A tryptophan sits just ahead of the Cys-Gly-Pro-Cys motif that thioredoxins use to exchange disulfides, offering a binder a broad aromatic face. The target here was a thioredoxin from Gammaproteobacteria, and the binder was a nanobody.

Target sequence: MTHVTRSDIPVLVDFWAPWCGPCQTMAPAFVQAASMLEPRVRLAKVNTEDEQQLAAQFGIRSIPTLVLFKNGREVARQSGAMGASEIVRWALSRA

Starting nanobody: QVQLVESGGGLVQAGASLRLSCAASGSIDSSASNGMGWYRQAPGKQRELVAAIIGSDGSTNYADSVKGRFTISRDRAKNMVYLQMNSLKPEDTAVYYCNFKQLLGYIIESSWGQGTQVTVSS

Modelled complex:
């Protein structure tokens, strides 16, 4: 969370869990999106099993969920698996 | 919905073993992503993950504080999950909860048992 509040560029966060098949399927796409979005947008992942309080703080009720932060504030979220180009387009349209 | 019934808790001396059992029943979508595990909550503390097993491949996760002492296992035919707890310490004293999570679409459904008390005396 400290990276989100201190970033001068947007941060895109992937909330996921090990037991979540669609989350595992999306993982390569998220990596591809990072190569296309950085350094304009920083990407991070949160394992909701390890960070249960953080997931609850942000009301994560669906996974995978992408949340975009700008200036330390949430500006958008999207639940469900997406491909790399969809992630990039979604993130840039909201950034 | 999935119903969970725990058993196997009790009062034991430090160094002893206990085996917790959790029976799952109800609406389980066998094609959905799911996971099952054990959490514990000591007085005045937050509920924490102890051990989990992933439904699809049977891989396991453990809290660092229990690695090497606790083993999670399952019997898929009986819809049972077990926690073998060896070398118990007073710090393991807590209410232990069985948890089942599954995706319906992308929505997390989470079910909890009523809990079983484990007390470890020194």

Numbering runs sequentially along each chain, without an antibody scheme. All structures and changes in binding below were computed, and none was measured.

That tryptophan is the target's Trp19. At the start, the binder's Ile54 in CDR2 and Lys101, Leu103 and Ile108 in CDR3 gathered around it, while the binder's Tyr106 and Ile108 made backbone hydrogen bonds with the target's Ile63 and Arg61. Each variant was built on the running best and compared with it.

## Variant 1: CDR2 and CDR3

Given Ile54Val/Asn61Asp/Tyr106Gln/Ile108Phe, the model expected much weaker binding. Three of the original side chains had rested against the target's Trp19 or Pro22. The variant could not be placed reliably, so no single edit could be blamed.

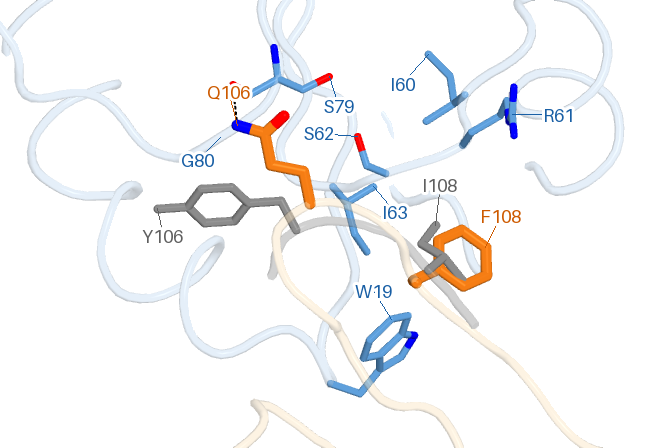
Tyr106Gln/Ile108Phe near the target's Trp19, Ile63 and Gly80, with old side chains gray, new ones orange and target residues blue. Only one of the repeated predictions is pictured each time, with dashes for its possible hydrogen bonds; some don't hold up in repeat predictions, and the text doesn't count them.

## Variant 2: all three CDRs

With Asn34His/Ile54Arg/Leu103Arg/Tyr106Phe, the predicted result was a large loss, with no dependable structure. The binder's Ile54 and Leu103 had both touched the target's Trp19, and charged arginines may have suited that nonpolar surface poorly.

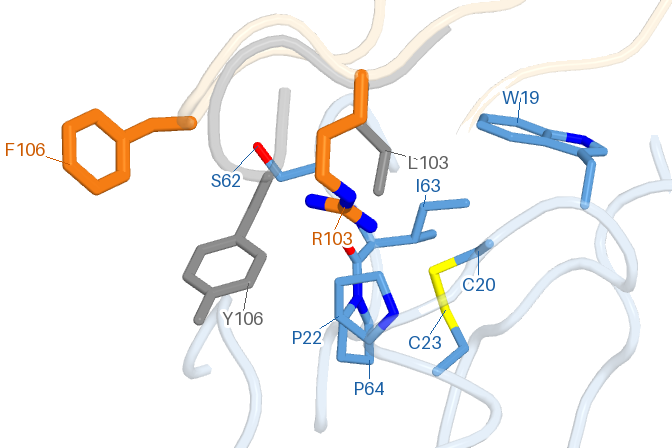
Tyr106Phe/Leu103Arg laid onto the earlier pose, near the target's Trp19, Pro22 and Ile63.

## Variant 3: around the tryptophan

When the binder carried Asn34Gln/Ile54Val/Lys101Arg/Ile107Pro, its predicted affinity fell steeply. Its Lys101 had lain against the target's Trp19 and formed a salt bridge with Glu49. Arginine kept the charge, but the new arrangement was too uncertain to interpret.

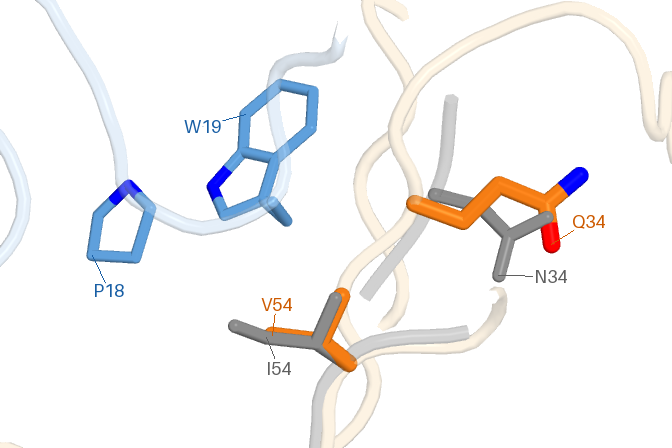
Ile54Val/Asn34Gln laid onto the earlier pose, beside the target's Pro18 and Trp19.

## Variant 4: glutamine at 103

The edit was Leu103Gln, and the computed outcome was a sharp decline. The leucine had nestled among the target's Trp19, Cys20, Pro22 and Ile63. No credible complex emerged, perhaps because an amide gives up water there with little in return.

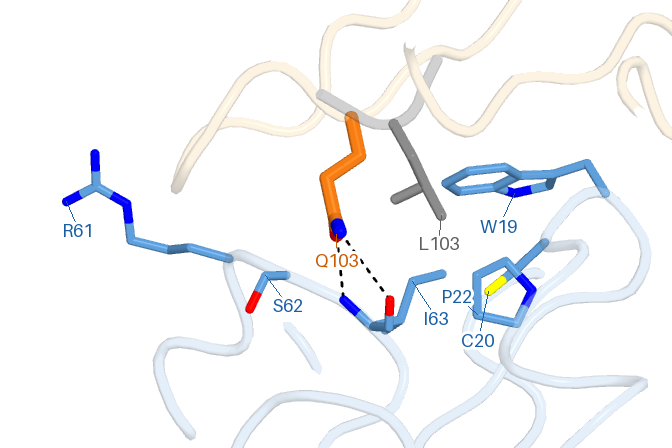
Leu103Gln among the target's Trp19, Cys20, Pro22 and Ile63.

## Variant 5: tryptophan at 106

Tyr106Trp appeared beneficial to predicted binding and became the running best. The new ring kept tyrosine's contacts with the target's Pro22 and Gly80 and added Pro64, while the backbone bond to Ile63 held. The broader indole probably covered this proline-lined surface better. The binder's Ser33 also reached the target's Pro22.

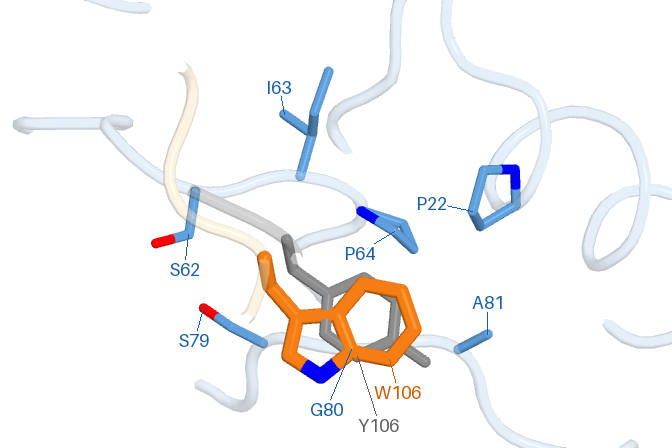
Tyr106Trp beside the target's Pro22, Pro64 and Gly80.

## Variant 6: valine at 103

With Leu103Val in place, modelled binding dropped heavily, leaving no reliable structure. Leucine had spanned the target's Trp19 and Pro22. Valine is nonpolar too, so this position seemingly needed leucine's reach and shape as well.

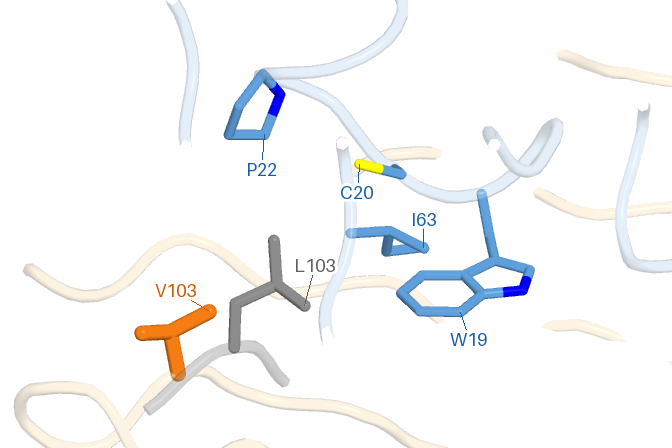
Leu103Val laid onto the earlier pose, near the target's Trp19 and Pro22.

## Variant 7: across the loops

Given Ser33Met/Ala52Ser/Trp106Ile/Ile107Thr, the model expected greatly diminished binding and could not settle on a placement. The edits removed the ring covering the target's Pro22 and Pro64, but also altered binder residues touching Trp19 and Pro22, leaving the cause open.

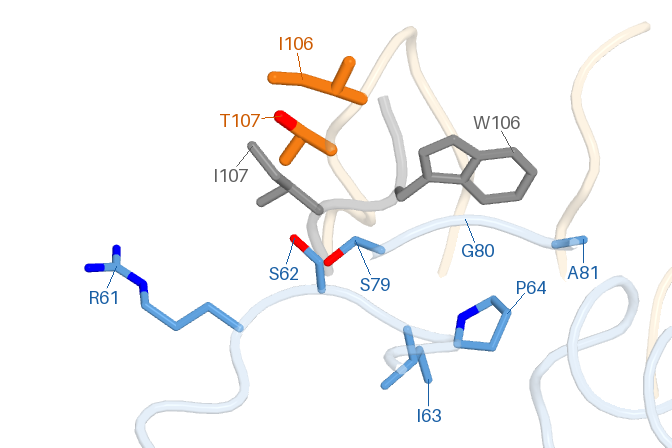
Trp106Ile/Ile107Thr laid onto the earlier pose, near the target's Ser62, Pro64 and Gly80.

## Variant 8: leucine at 108

Ile108Leu brought a large predicted loss. Isoleucine had fitted against the target's Trp19, Arg61 and Ile63. Its isomer yielded no trustworthy complex, suggesting that the position of the branch mattered, possibly by favoring the extended backbone that bonded to Arg61.

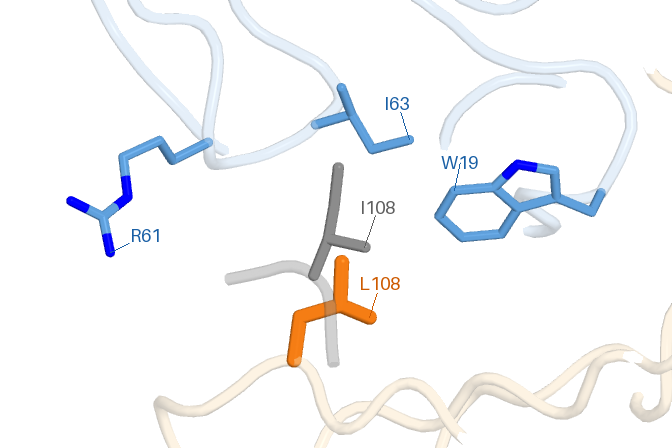
Ile108Leu laid onto the earlier pose, by the target's Trp19, Arg61 and Ile63.

## Variant 9: arginine at 52

When the binder carried Ala52Arg, its predicted affinity held about steady, and the edit was not kept. Arginine retained alanine's contact with the target's Trp19 and added a salt bridge to Glu49. However, the binder's Tyr39 and Leu49 lost contacts with the target's Glu49 and Pro18, which may have offset it.

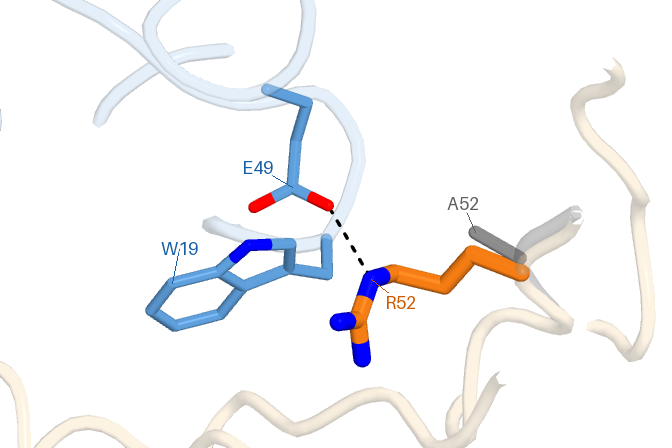
Ala52Arg by the target's Trp19 and Glu49, with the old binder laid onto the new pose.

## Variant 10: glutamate at 107

The edit was Ile107Glu, and the computed outcome was an improvement, making this the running best. Both side chains only grazed the target's Arg61 and Ser62, so contacts did not explain the gain. Longer-range attraction to the arginine was one possibility.

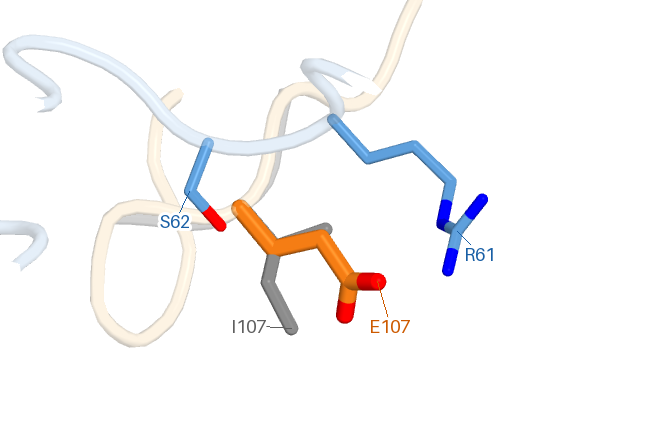
Ile107Glu near the target's Arg61 and Ser62.

## Variant 11: CDR1 and CDR3

Ser31Phe/Asn34Gln/Trp106Tyr/Ser110Asp appeared strongly detrimental to predicted binding. Tyrosine kept the backbone bond to the target's Ile63 but lost tryptophan's contacts with Pro64 and Ser79. That agreed with variant 5, though the other edits, which made little or no contact, could have contributed.

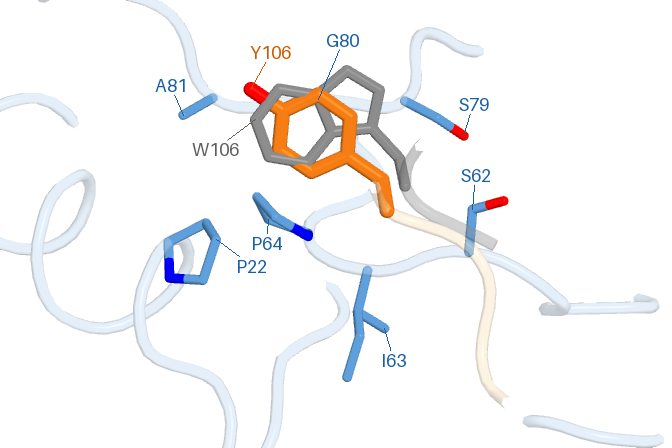
Trp106Tyr beside the target's Pro22, Pro64 and Ser79.

## Variant 12: proline at 108

With Ile108Pro in place, modelled binding plunged, and no dependable arrangement was found. Proline lacks a backbone NH and bends the chain, so it probably disturbed both the pairing with the target's Arg61 and isoleucine's fit against Trp19 and Ile63.

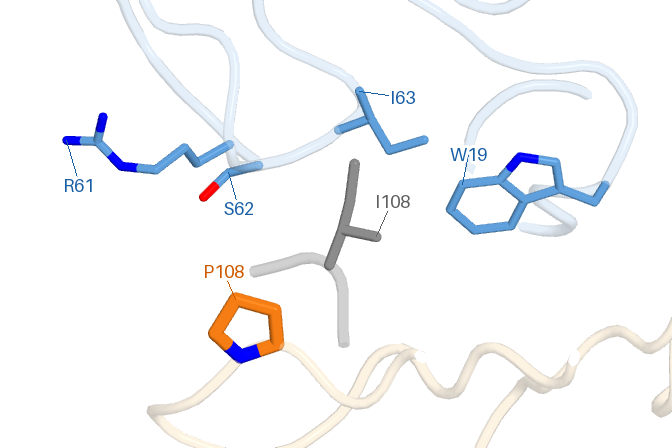
Ile108Pro laid onto the earlier pose, near the target's Trp19, Arg61 and Ile63.

## Variant 13: mostly CDR1

Given Asp29Asn/Ser31Gly/Gly35Ser/Ser110Ala, the model expected improved binding, and all four edits entered the running best. Where the binder's Gly35 had just brushed the target's Trp19, serine lay against it and hydrogen-bonded to its backbone. The other positions made no lasting contact, although this variant could not separate their effects.

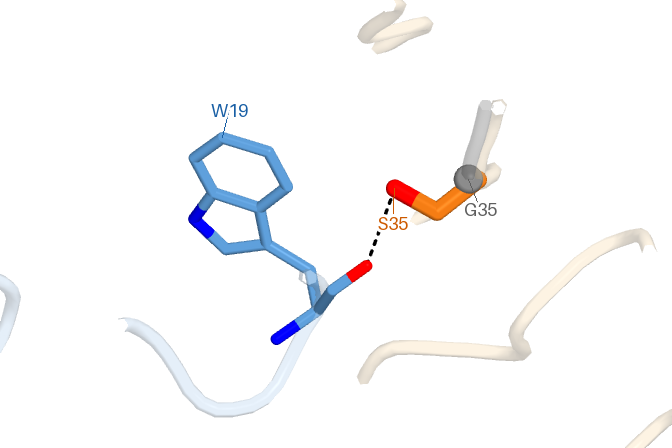
Gly35Ser beside the target's Trp19.

## Variant 14: threonine at 61

Asn61Thr produced essentially no predicted change and was not carried forward. Threonine still touched the target's Pro18 but lacked asparagine's hydrogen bond to its backbone. The bond from the binder's Ser35 to the target's Trp19 also vanished, so neither seemed indispensable.

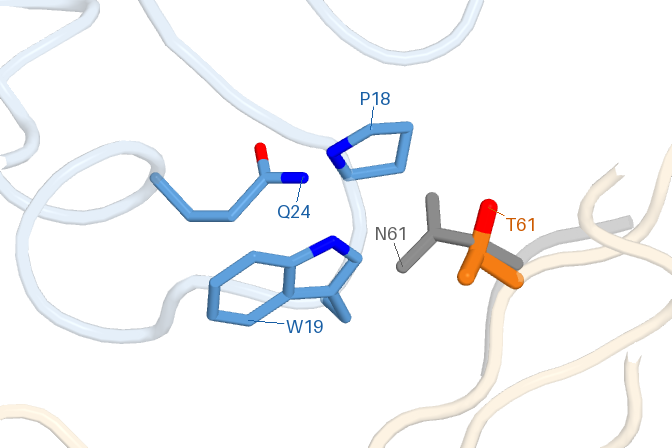
Asn61Thr near the target's Pro18, Trp19 and Gln24.

## Variant 15: isoleucine at 33

When the binder carried Ser33Ile, its predicted affinity fell sharply. Serine had sat against the target's Pro22, where a bulkier, nonpolar residue may not have fitted. The complex was too uncertain to confirm this.

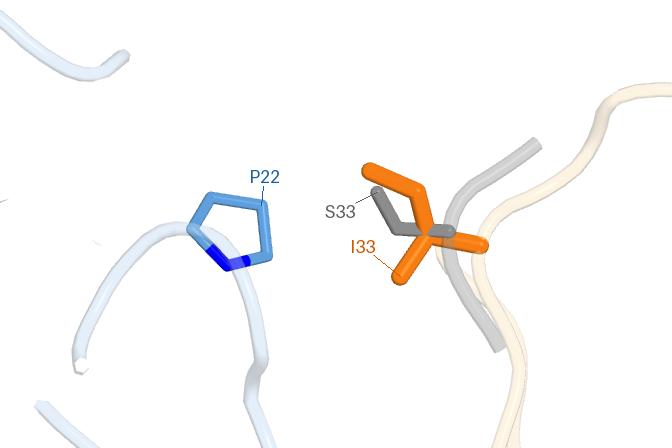
Ser33Ile beside the target's Pro22.

## Variant 16: positions 61 and 106 to 108

The edits were Asn61Val/Trp106Ile/Glu107Tyr/Ile108Val, and the computed outcome was a steep decline. Both CDR3 backbone bonds survived, but the binder's position 106 lost the target's Pro22, Pro64 and Gly80, position 108 lost its packing against Arg61, and position 61 left Pro18. Backbone pairing alone was apparently insufficient.

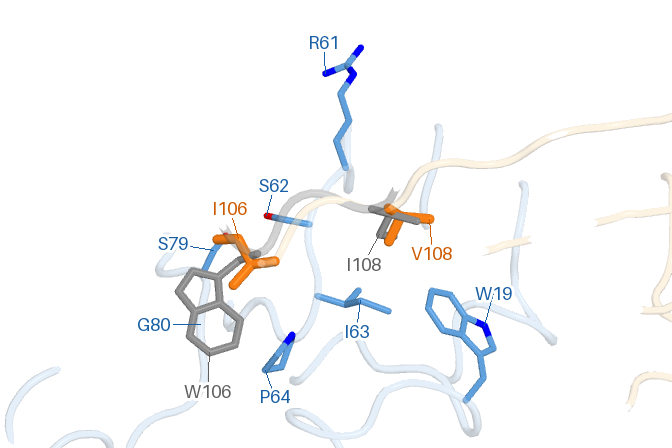
Trp106Ile/Ile108Val near the target's Trp19, Arg61, Ile63 and Pro64.

## Variant 17: proline at 107

Glu107Pro appeared very harmful to predicted binding, giving no credible placement. Glutamate had hardly touched the target, but it lay between the binder's two backbone-bonded CDR3 residues, a stretch that proline may have distorted.

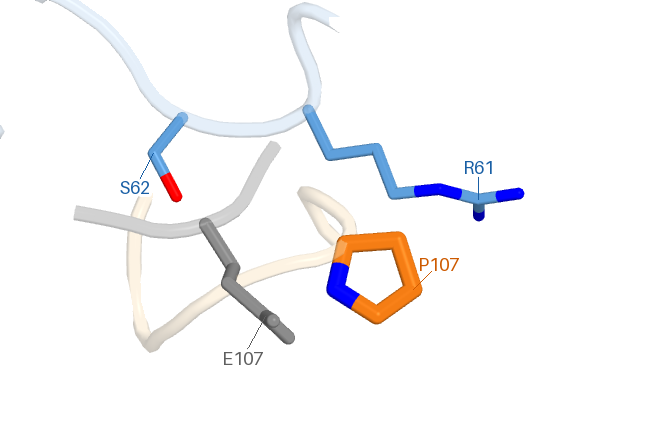
Glu107Pro laid onto the earlier pose, near the target's Arg61 and Ser62.

## Variant 18: smaller changes in each loop

With Ser33Ala/Ala52Ser/Leu103Val/Glu107Asp in place, modelled binding fell a long way, and the structure was unreliable. Leu103Val, which shortened a side chain touching the target's Trp19 and Pro22, had been damaging alone and might have sufficed here.

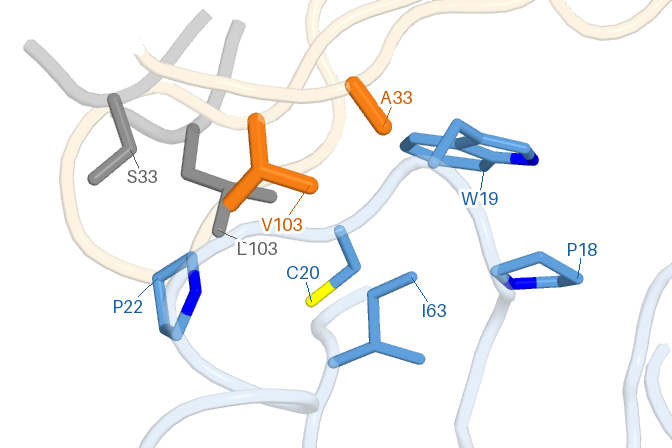
Leu103Val/Ser33Ala near the target's Trp19, Cys20 and Pro22.

## Variant 19: alanine at 35

Given Ser35Ala, the model expected much weaker binding. Alanine still touched the target's Trp19 but could not hydrogen-bond to its backbone. Since variant 14 lost that bond harmlessly, other shifts may have mattered too: the binder's Tyr39 stopped resting against the target's Glu49, and its Arg47 lost a bond to the target's Gln52.

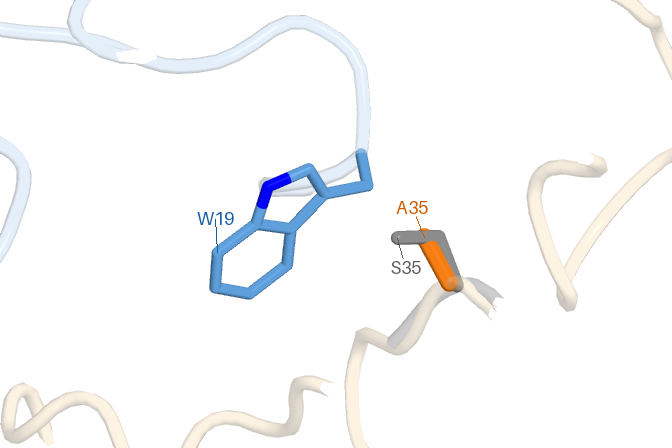
Ser35Ala beside the target's Trp19, with the old binder laid onto the new pose.

## What the target wants

The overall best was variant 13, carrying Asp29Asn/Ser31Gly/Gly35Ser/Tyr106Trp/Ile107Glu/Ser110Ala. It was predicted to bind far better than the start, with a confidently modelled interface.

Final nanobody: QVQLVESGGGLVQAGASLRLSCAASGSINSGASNSMGWYRQAPGKQRELVAAIIGSDGSTNYADSVKGRFTISRDRAKNMVYLQMNSLKPEDTAVYYCNFKQLLGWEIEASWGQGTQVTVSS

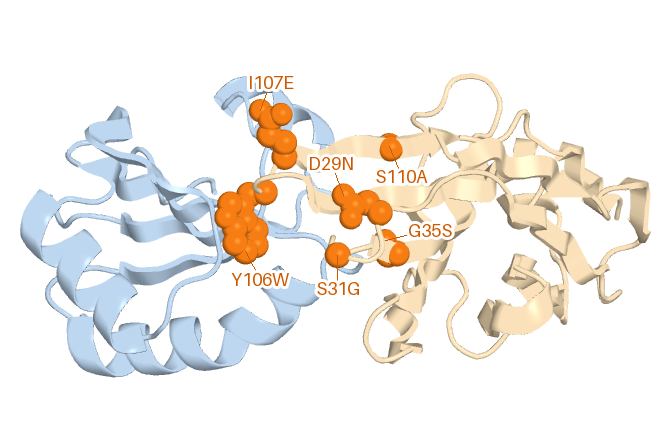
The final complex, with the target pale blue, the binder pale orange and side chains that differ from the start as orange spheres.

The predictions favored a binder that surrounded the target's Trp19 and paired its CDR3 backbone with the target's Arg61 and Ile63. Shape counted: leucine at binder position 103 and isoleucine at 108 outdid even close relatives, and tryptophan at 106 covered the target's Pro22, Pro64, Ser79 and Gly80. Serine was favored at binder positions 33 and 35, and glutamate at 107, while 52 and 61 each tolerated a substitution.

The predictions argued against a polar or shorter side chain at binder position 103, a smaller one at 106, proline at 107 or 108, isoleucine at 33 and alanine at 35.